# Substitutions in a minibinder against an actinomycete carrier domain-containing protein

Target, a carrier domain-containing protein from Actinomycetes: METPDVRAVVTGITAEVLGVDPAALHSTNALTDLPTFSSFRIVEIVERVEEELDTEVEASELTPDNLSRLDTLTALFERTLRTSGVPG

Starting minibinder, 64 residues: SPPTLEELKAMVKTDEGAAIALFNVMQRLRRIAAGKESEGERERLAREARELLEVIERYMKAKA

Computed backbone of the complex, before any changes:
């Protein structure tokens, strides 16, 4: 598998699940401020990104801070892939 | 032993507790999707997941 563009994957899935233009994600720093945000949708985002990247986020990492912004969510998955030991 | 629903709800007062509760929601949903539980157990898991998500959402919105 080629190296995934984690930011692109996270951005695309987040925009699709929340029903917003990806450009709108850059205009807000907090996903929790978006009118379509819900805890159901954040779970869906995490599950779909995990599936796309073939990884699983550690329970301790599912904090509001890690899940509330596009940049922290991207960083979460970047380090998850680094620690999952995906054979390179 | 696994935490009870009431223990998980009570934990949703800190970011760390919310993370644990959210993980437990995801595990319940995965068990439902796997299709290995009886219908009654799937209904219980779905109800518990919904209750936890409501508590988690209130915490996240209040924190924001």
């Amino acid at each position: 598998m080629e190296t995934p563009d984690v930011r692109a994957v996270v951005t695309g899935i987040t925009a699709e699940v929340l029903g917003v233009d990806p450009a709108a994600l850059h205009s807000t720093n907090a996903l929790t401020d978006l009118p379509t945000f819900s805890s159901f949708r954040i779970v869906e985002i995490v599950e779909r990104v995990e599936e796309e990247l073939d990884t699983e986020v550690e329970a301790s990492e599912l904090t509001p801070d890690n899940l509330s912004r596009l940049d922290t969510l991207t960083a979460l998955f970047e380090r998850t892939l680094r620690t999952s030991g995906v054979p390179g | 032993s696994p935490p009870t629903l009431e223990e998980l709800k009570a934990m949703v007062k800190t970011d760390e507790g919310a993370a644990i509760a959210l993980f437990n929601v995801m595990q319940r949903l995965r068990r439902i999707a796997a299709g290995k539980e009886s219908e009654g157990e799937r209904e219980r898991l779905a109800r518990e997941a919904r209750e936890l998500l409501e508590v988690i959402e209130r915490y996240m919105k209040a924190k924001a």

The binder lay against the target through its second and third helices. Helix 2 covered a largely nonpolar surface formed by target Val43, Val46, Ala59, Leu62, Thr63 and Pro64, and its Arg30 made salt bridges with target Glu50 and Glu56. Helix 3 ran across the target's Phe37 to Phe40 segment and on toward Pro64 and Asp65.

All structures and binding outcomes here were computed predictions, not measured results. Each step altered the parent sequence, meaning the best design up to that point.

## Step 1: Leu53 to Tyr

Binder Leu53, in helix 3, rested against target Ser39 and Phe40, with a hydrogen bond from its backbone to Ser39. Changing it to Tyr was expected to lower affinity sharply. The variant could not be placed reliably on the target, so there were no contacts to interpret, though the ring may have been too bulky here.

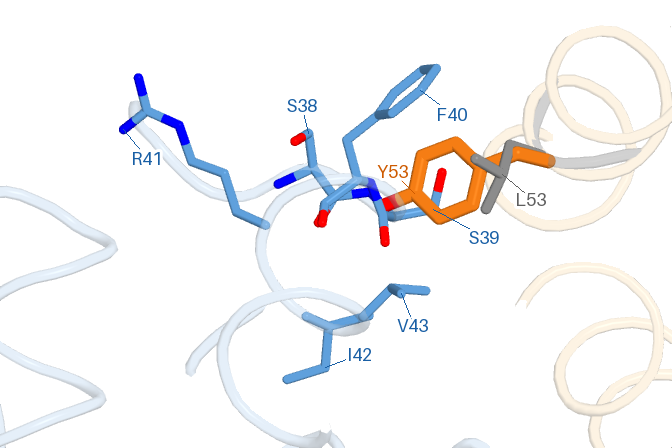
Leu53 to Tyr, laid onto the parent's pose near target Ser39, Phe40 and Val43, with the old side chain gray, the new one orange and target residues blue. In every panel, a dashed line is a polar contact in that particular model; a bond that most other predictions lack is treated as absent in the text.

## Step 2: Ala19 to Thr

Binder Ala19, in helix 2, touched target Leu62 and Thr63. Following its substitution by Thr, the binder was predicted to bind more tightly, and the change was carried forward.

Thr19 kept those neighbours and also reached target Ser60. Binder Leu22 shifted from target Val43 to Leu62 and Leu67, while binder Met26 and Tyr59 lost touch with target Val46 and Pro64, respectively. The slightly larger side chain probably filled space that alanine had left open.

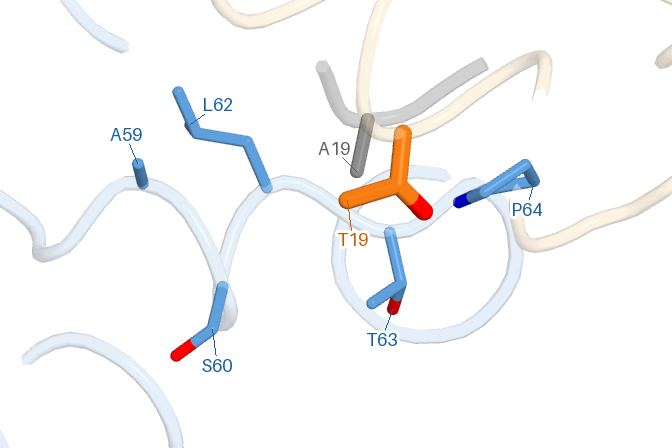
Ala19 to Thr beside target Ser60, Leu62 and Thr63.

## Step 3: Met60 to Ile

In the new parent sequence, Met60 of helix 3 lay against target Phe37, Pro64 and Ser68. When it became Ile, predicted binding went down steeply. Ile60 lost those partners and only grazed target Thr32. Both residues are hydrophobic, so the difference likely lay in the reach and flexibility of unbranched methionine.

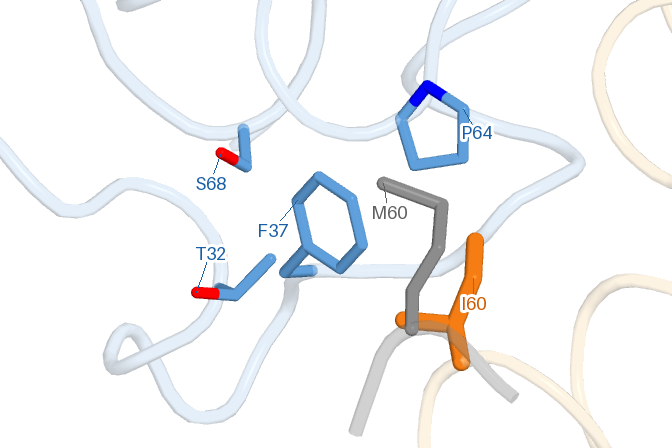
Met60 to Ile with target Thr32, Phe37, Pro64 and Ser68.

## Step 4: Glu57 to Pro

Binder Glu57, in helix 3, sat against target Ser38 and Ser39 and hydrogen-bonded to the backbone and side chain of Ser39. Substituting Pro rendered the binder far less potent in the prediction. No trustworthy bound arrangement emerged. Proline cannot make glutamate's side-chain hydrogen bonds and, lacking an amide hydrogen, may also have distorted the helix.

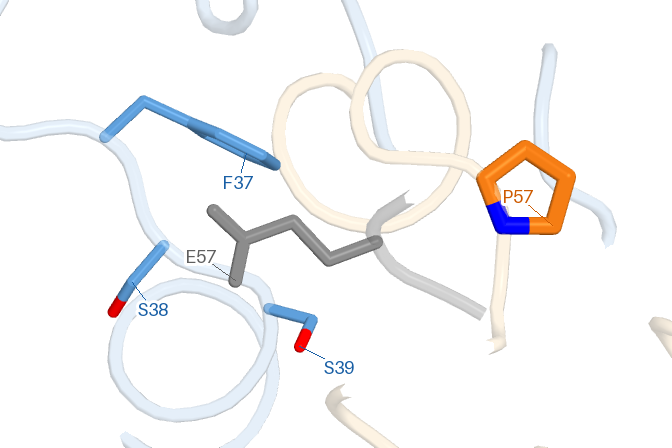
Glu57 to Pro, superposed on the parent's pose by target Phe37, Ser38 and Ser39.

## Step 5: Glu57 to Thr

It was Thr that next replaced binder Glu57 against target Ser38 and Ser39, and the result was computed to be a much looser binder than the parent sequence.

Thr57 still hydrogen-bonded to target Ser39 and touched Phe37 and Ser38, and binder Ile56 gained contact with Ser39. However, binder Leu53 lost its backbone bond to that serine, and binder Leu22 left target Leu62. A short, β-branched residue may have reached Ser39 only at some cost to the surrounding fit.

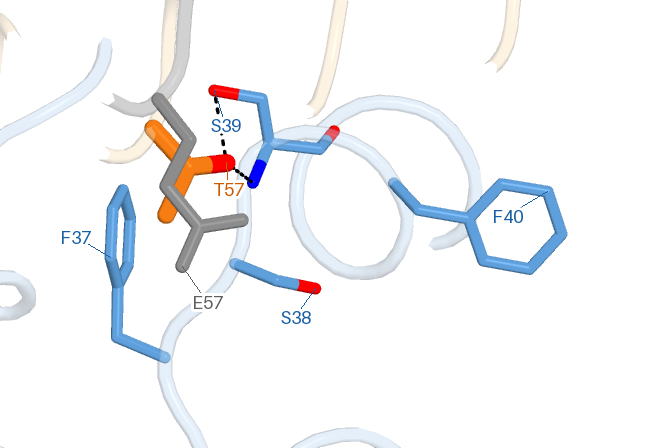
Glu57 to Thr along target Phe37 to Phe40.

## Step 6: Ala18 to Phe

Binder Ala18, in helix 2, touched only target Pro64. Applied to the parent sequence, Ala18 to Phe strongly favored modelled binding, and it was kept alongside Thr19.

The ring spread over target Thr63, Pro64 and Leu67. Binder Thr19 exchanged its contact with target Thr63 for a hydrogen bond to the Leu62 backbone, and binder Lys63 met target Pro64, although binder Leu22 lost target Leu62 and Leu67. The gain probably came from burying nonpolar surface beyond alanine's reach, and aromatic rings generally sit well against proline.

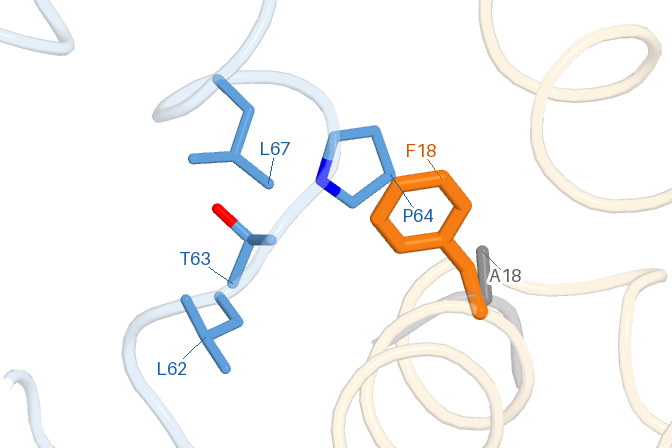
Ala18 to Phe with target Leu62, Thr63, Pro64 and Leu67.

## Step 7: Asp15 to Val

Binder Asp15, in helix 2, touched target Pro64 and lay close to the like charge of target Asp65. Val in its place was expected to lower affinity greatly.

The model gave no dependable complex, so contacts could not explain the loss. Any relief of charge repulsion was apparently outweighed, perhaps because aspartate suits the start of a helix much better than valine does.

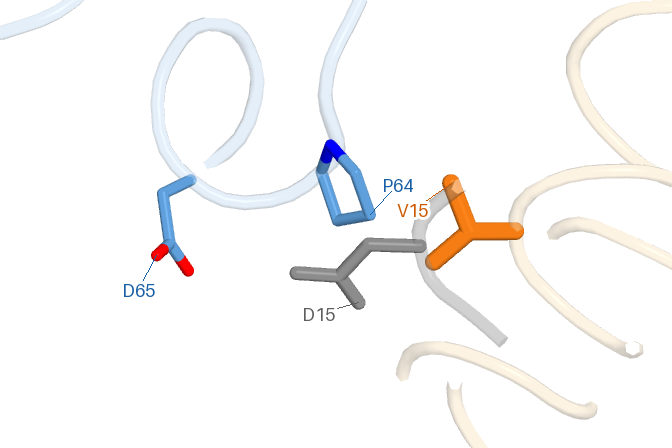
Asp15 to Val, overlaid on the parent's pose near target Pro64 and Asp65.

## Step 8: Phe18 to Val

Binder Phe18 covered target Thr63, Pro64 and Leu67. Following its replacement by Val, the binder was predicted to bind less tightly. Val18 reached only Pro64, and binder Lys63 lost contact with that proline. New contacts elsewhere, including binder Glu54 with target Phe40, seemingly did not make up for the surface left uncovered.

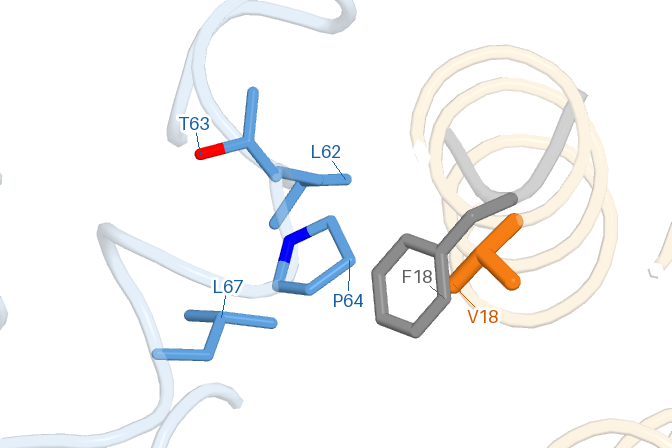
Phe18 to Val beside target Thr63, Pro64 and Leu67.

## Step 9: Leu53 to Ser

When binder Leu53, the neighbour of target Ser39 and Phe40, became Ser, computed binding fell a long way. Ser53 kept the backbone hydrogen bond, added a side-chain bond to Ser39 and still touched Phe40. Meanwhile binder Glu57 lost its bond to the Ser39 side chain, and binder Arg30 its salt bridge with target Glu56. The added polar contact was probably a poor trade for leucine's hydrophobic bulk.

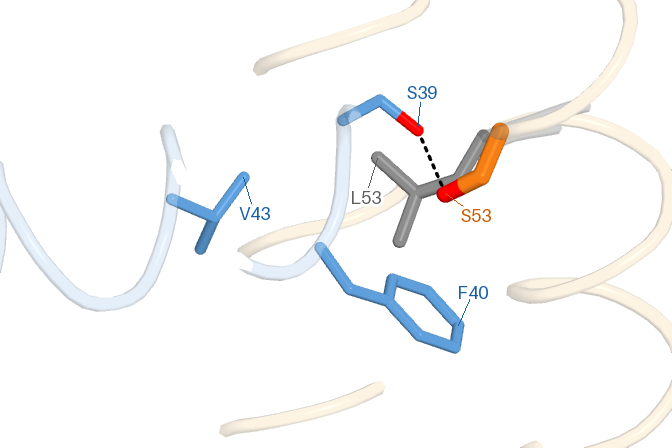
Leu53 to Ser with target Ser39, Phe40 and Val43.

## Step 10: Glu57 to Ile

Binder Glu57, hydrogen-bonded to target Ser39 and touching Ser38, was changed to Ile. This rendered the modelled binder far less potent. Ile57 leaned on target Phe37 and Ser39 but formed no hydrogen bonds, which suggested that nonpolar contact could not stand in for a polar partner here.

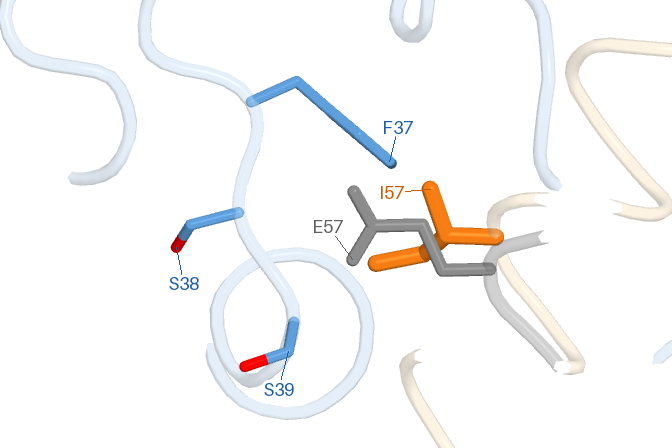
Glu57 to Ile near target Phe37, Ser38 and Ser39.

## Step 11: Glu57 to Ser

Ser was then evaluated in place of binder Glu57, opposite target Ser38 and Ser39, and gave a looser predicted binder than the parent sequence. Ser57 touched Ser39 without hydrogen bonding, as did binder Ile56. Serine was presumably too short to do glutamate's job. The loss was milder than with Ile, possibly because serine has no β-branch to accommodate.

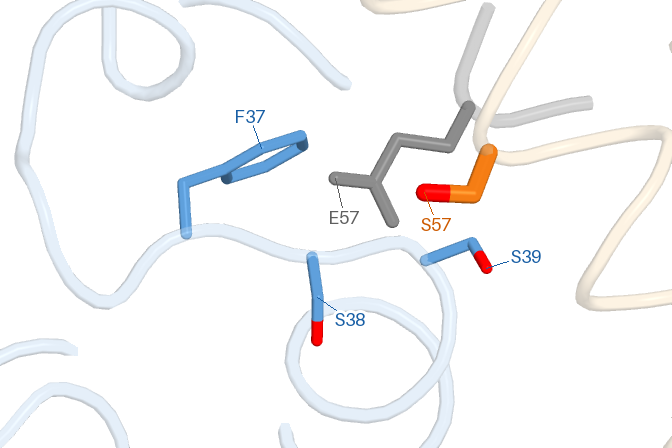
Glu57 to Ser facing target Phe37, Ser38 and Ser39.

## Step 12: Phe18 to Gln

Gln replaced binder Phe18, whose ring lay over target Thr63, Pro64 and Leu67. Applied to the parent sequence, this heavily disfavored predicted binding. The variant's position on the target was too uncertain to read, but a polar amide was plausibly a poor match for proline and leucine.

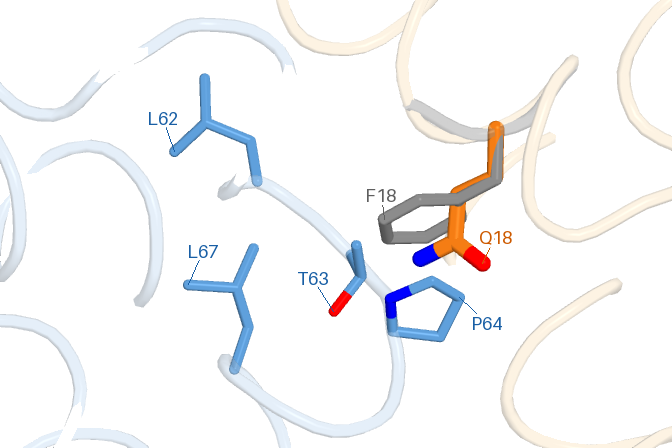
Phe18 to Gln, laid onto the parent's pose by target Thr63, Pro64 and Leu67.

## Step 13: Leu53 to Trp

Exchanging binder Leu53 for Trp, at its contact with target Ser39 and Phe40, was expected to reduce affinity severely. No convincing binding mode was found. The large, rigid indole may not have fitted where leucine did.

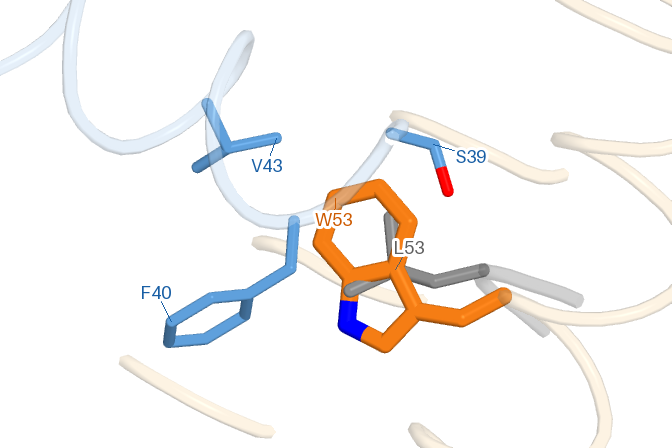
Leu53 to Trp with target Ser39, Phe40 and Val43.

## Step 14: Leu53 to Tyr

Binder Leu53, still against target Ser39 and Phe40, was again changed to Tyr, now with Phe18 and Thr19 present. Following this substitution, the binder was predicted to bind far less tightly.

This time the complex was interpretable. Tyr53 kept leucine's contacts and added target Val43, which binder Leu22 also reached. These contacts did not explain the loss, and they showed that touching more residues need not improve a design.

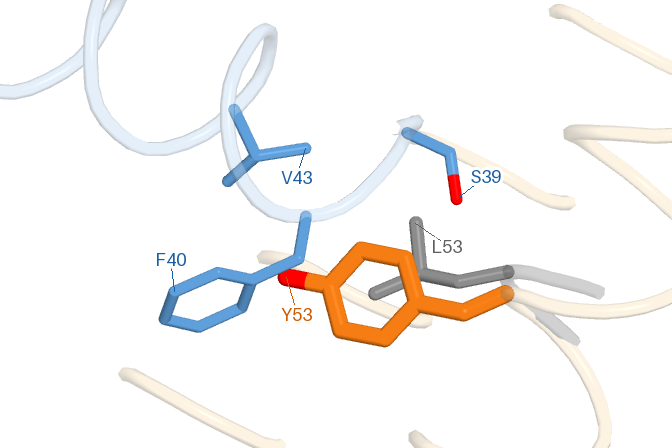
Leu53 to Tyr beside target Ser39, Phe40 and Val43.

## Step 15: Leu53 to Arg

When Arg took the place of binder Leu53 against target Ser39 and Phe40, modelled binding dropped sharply. Arg53 retained the backbone hydrogen bond and the Phe40 contact but no longer nestled against Ser39. A long, charged side chain probably suited this partly nonpolar spot poorly.

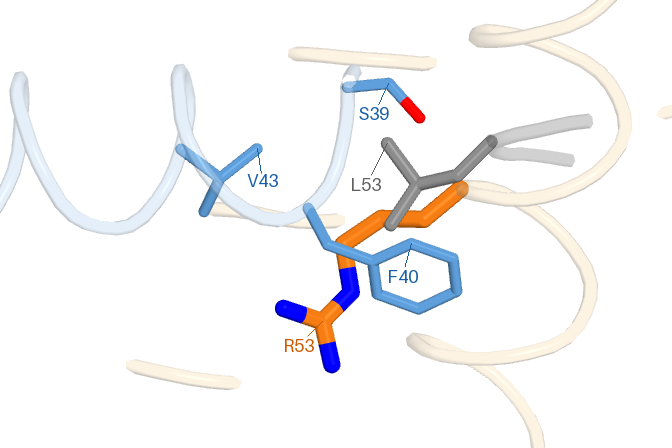
Leu53 to Arg near target Ser39, Phe40 and Val43.

## Step 16: Met26 to Arg

In the parent sequence, Met26 of helix 2 contacted target Val46 and Leu62. Substituting Arg rendered the binder more potent in the prediction, and the change was retained.

Arg26 gave up Val46, stayed against Leu62 and formed salt bridges with target Glu47 and Glu50. Binder Phe18 and Leu22 gained contact with target Leu62, while binder Thr19 lost its contact and hydrogen bond there and returned to target Thr63. Arginine likely suited this boundary between nonpolar and acidic surface, offering an aliphatic stem to the leucine and a positive tip to the glutamates.

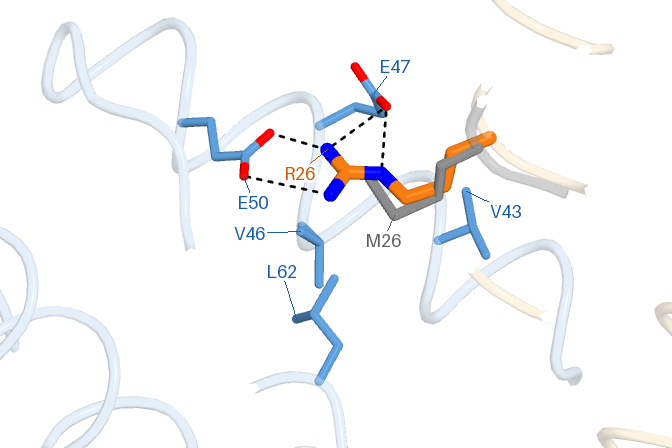
Met26 to Arg with target Val46, Glu47, Glu50 and Leu62.

## The final design: Ala18 to Phe, Ala19 to Thr and Met26 to Arg

The best design carried these three substitutions. Its interface was modelled with confidence, and it was predicted to bind far better than the starting design.

Final sequence: SPPTLEELKAMVKTDEGFTIALFNVRQRLRRIAAGKESEGERERLAREARELLEVIERYMKAKA

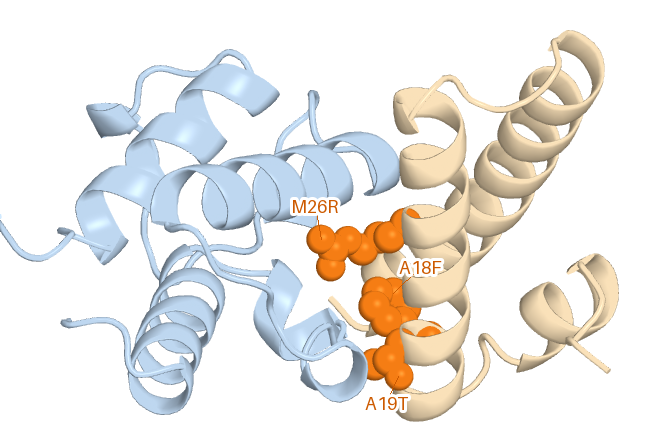
The final complex, with the target pale blue, the binder pale orange and the changed side chains Phe18, Thr19 and Arg26 as orange spheres.

## What the predictions favored

On binder helix 2, the predictions favored a large nonpolar ring at position 18 over target Pro64 and Leu67, where Ala, Val and Gln all did worse than Phe. They preferred Thr to Ala at 19, beside target Ser60 and Thr63, and Arg to Met at 26, facing target Glu47 and Glu50. Binder Arg30 engaged the same acidic patch but was never varied.

On helix 3, they favored the original residues: a medium-sized hydrophobic Leu53 against target Ser39 and Phe40, a long hydrogen-bonding Glu57 for target Ser39, and a flexible Met60, which finally lay against target Thr32, Phe37 and Leu67.

The predictions argued against aromatic, small polar or positively charged residues at binder position 53, against Pro, Ser or β-branched residues at 57, and against Ile at 60. They also preferred Asp15 to Val despite nearby target Asp65, so removing an apparent charge clash was no guarantee of improvement.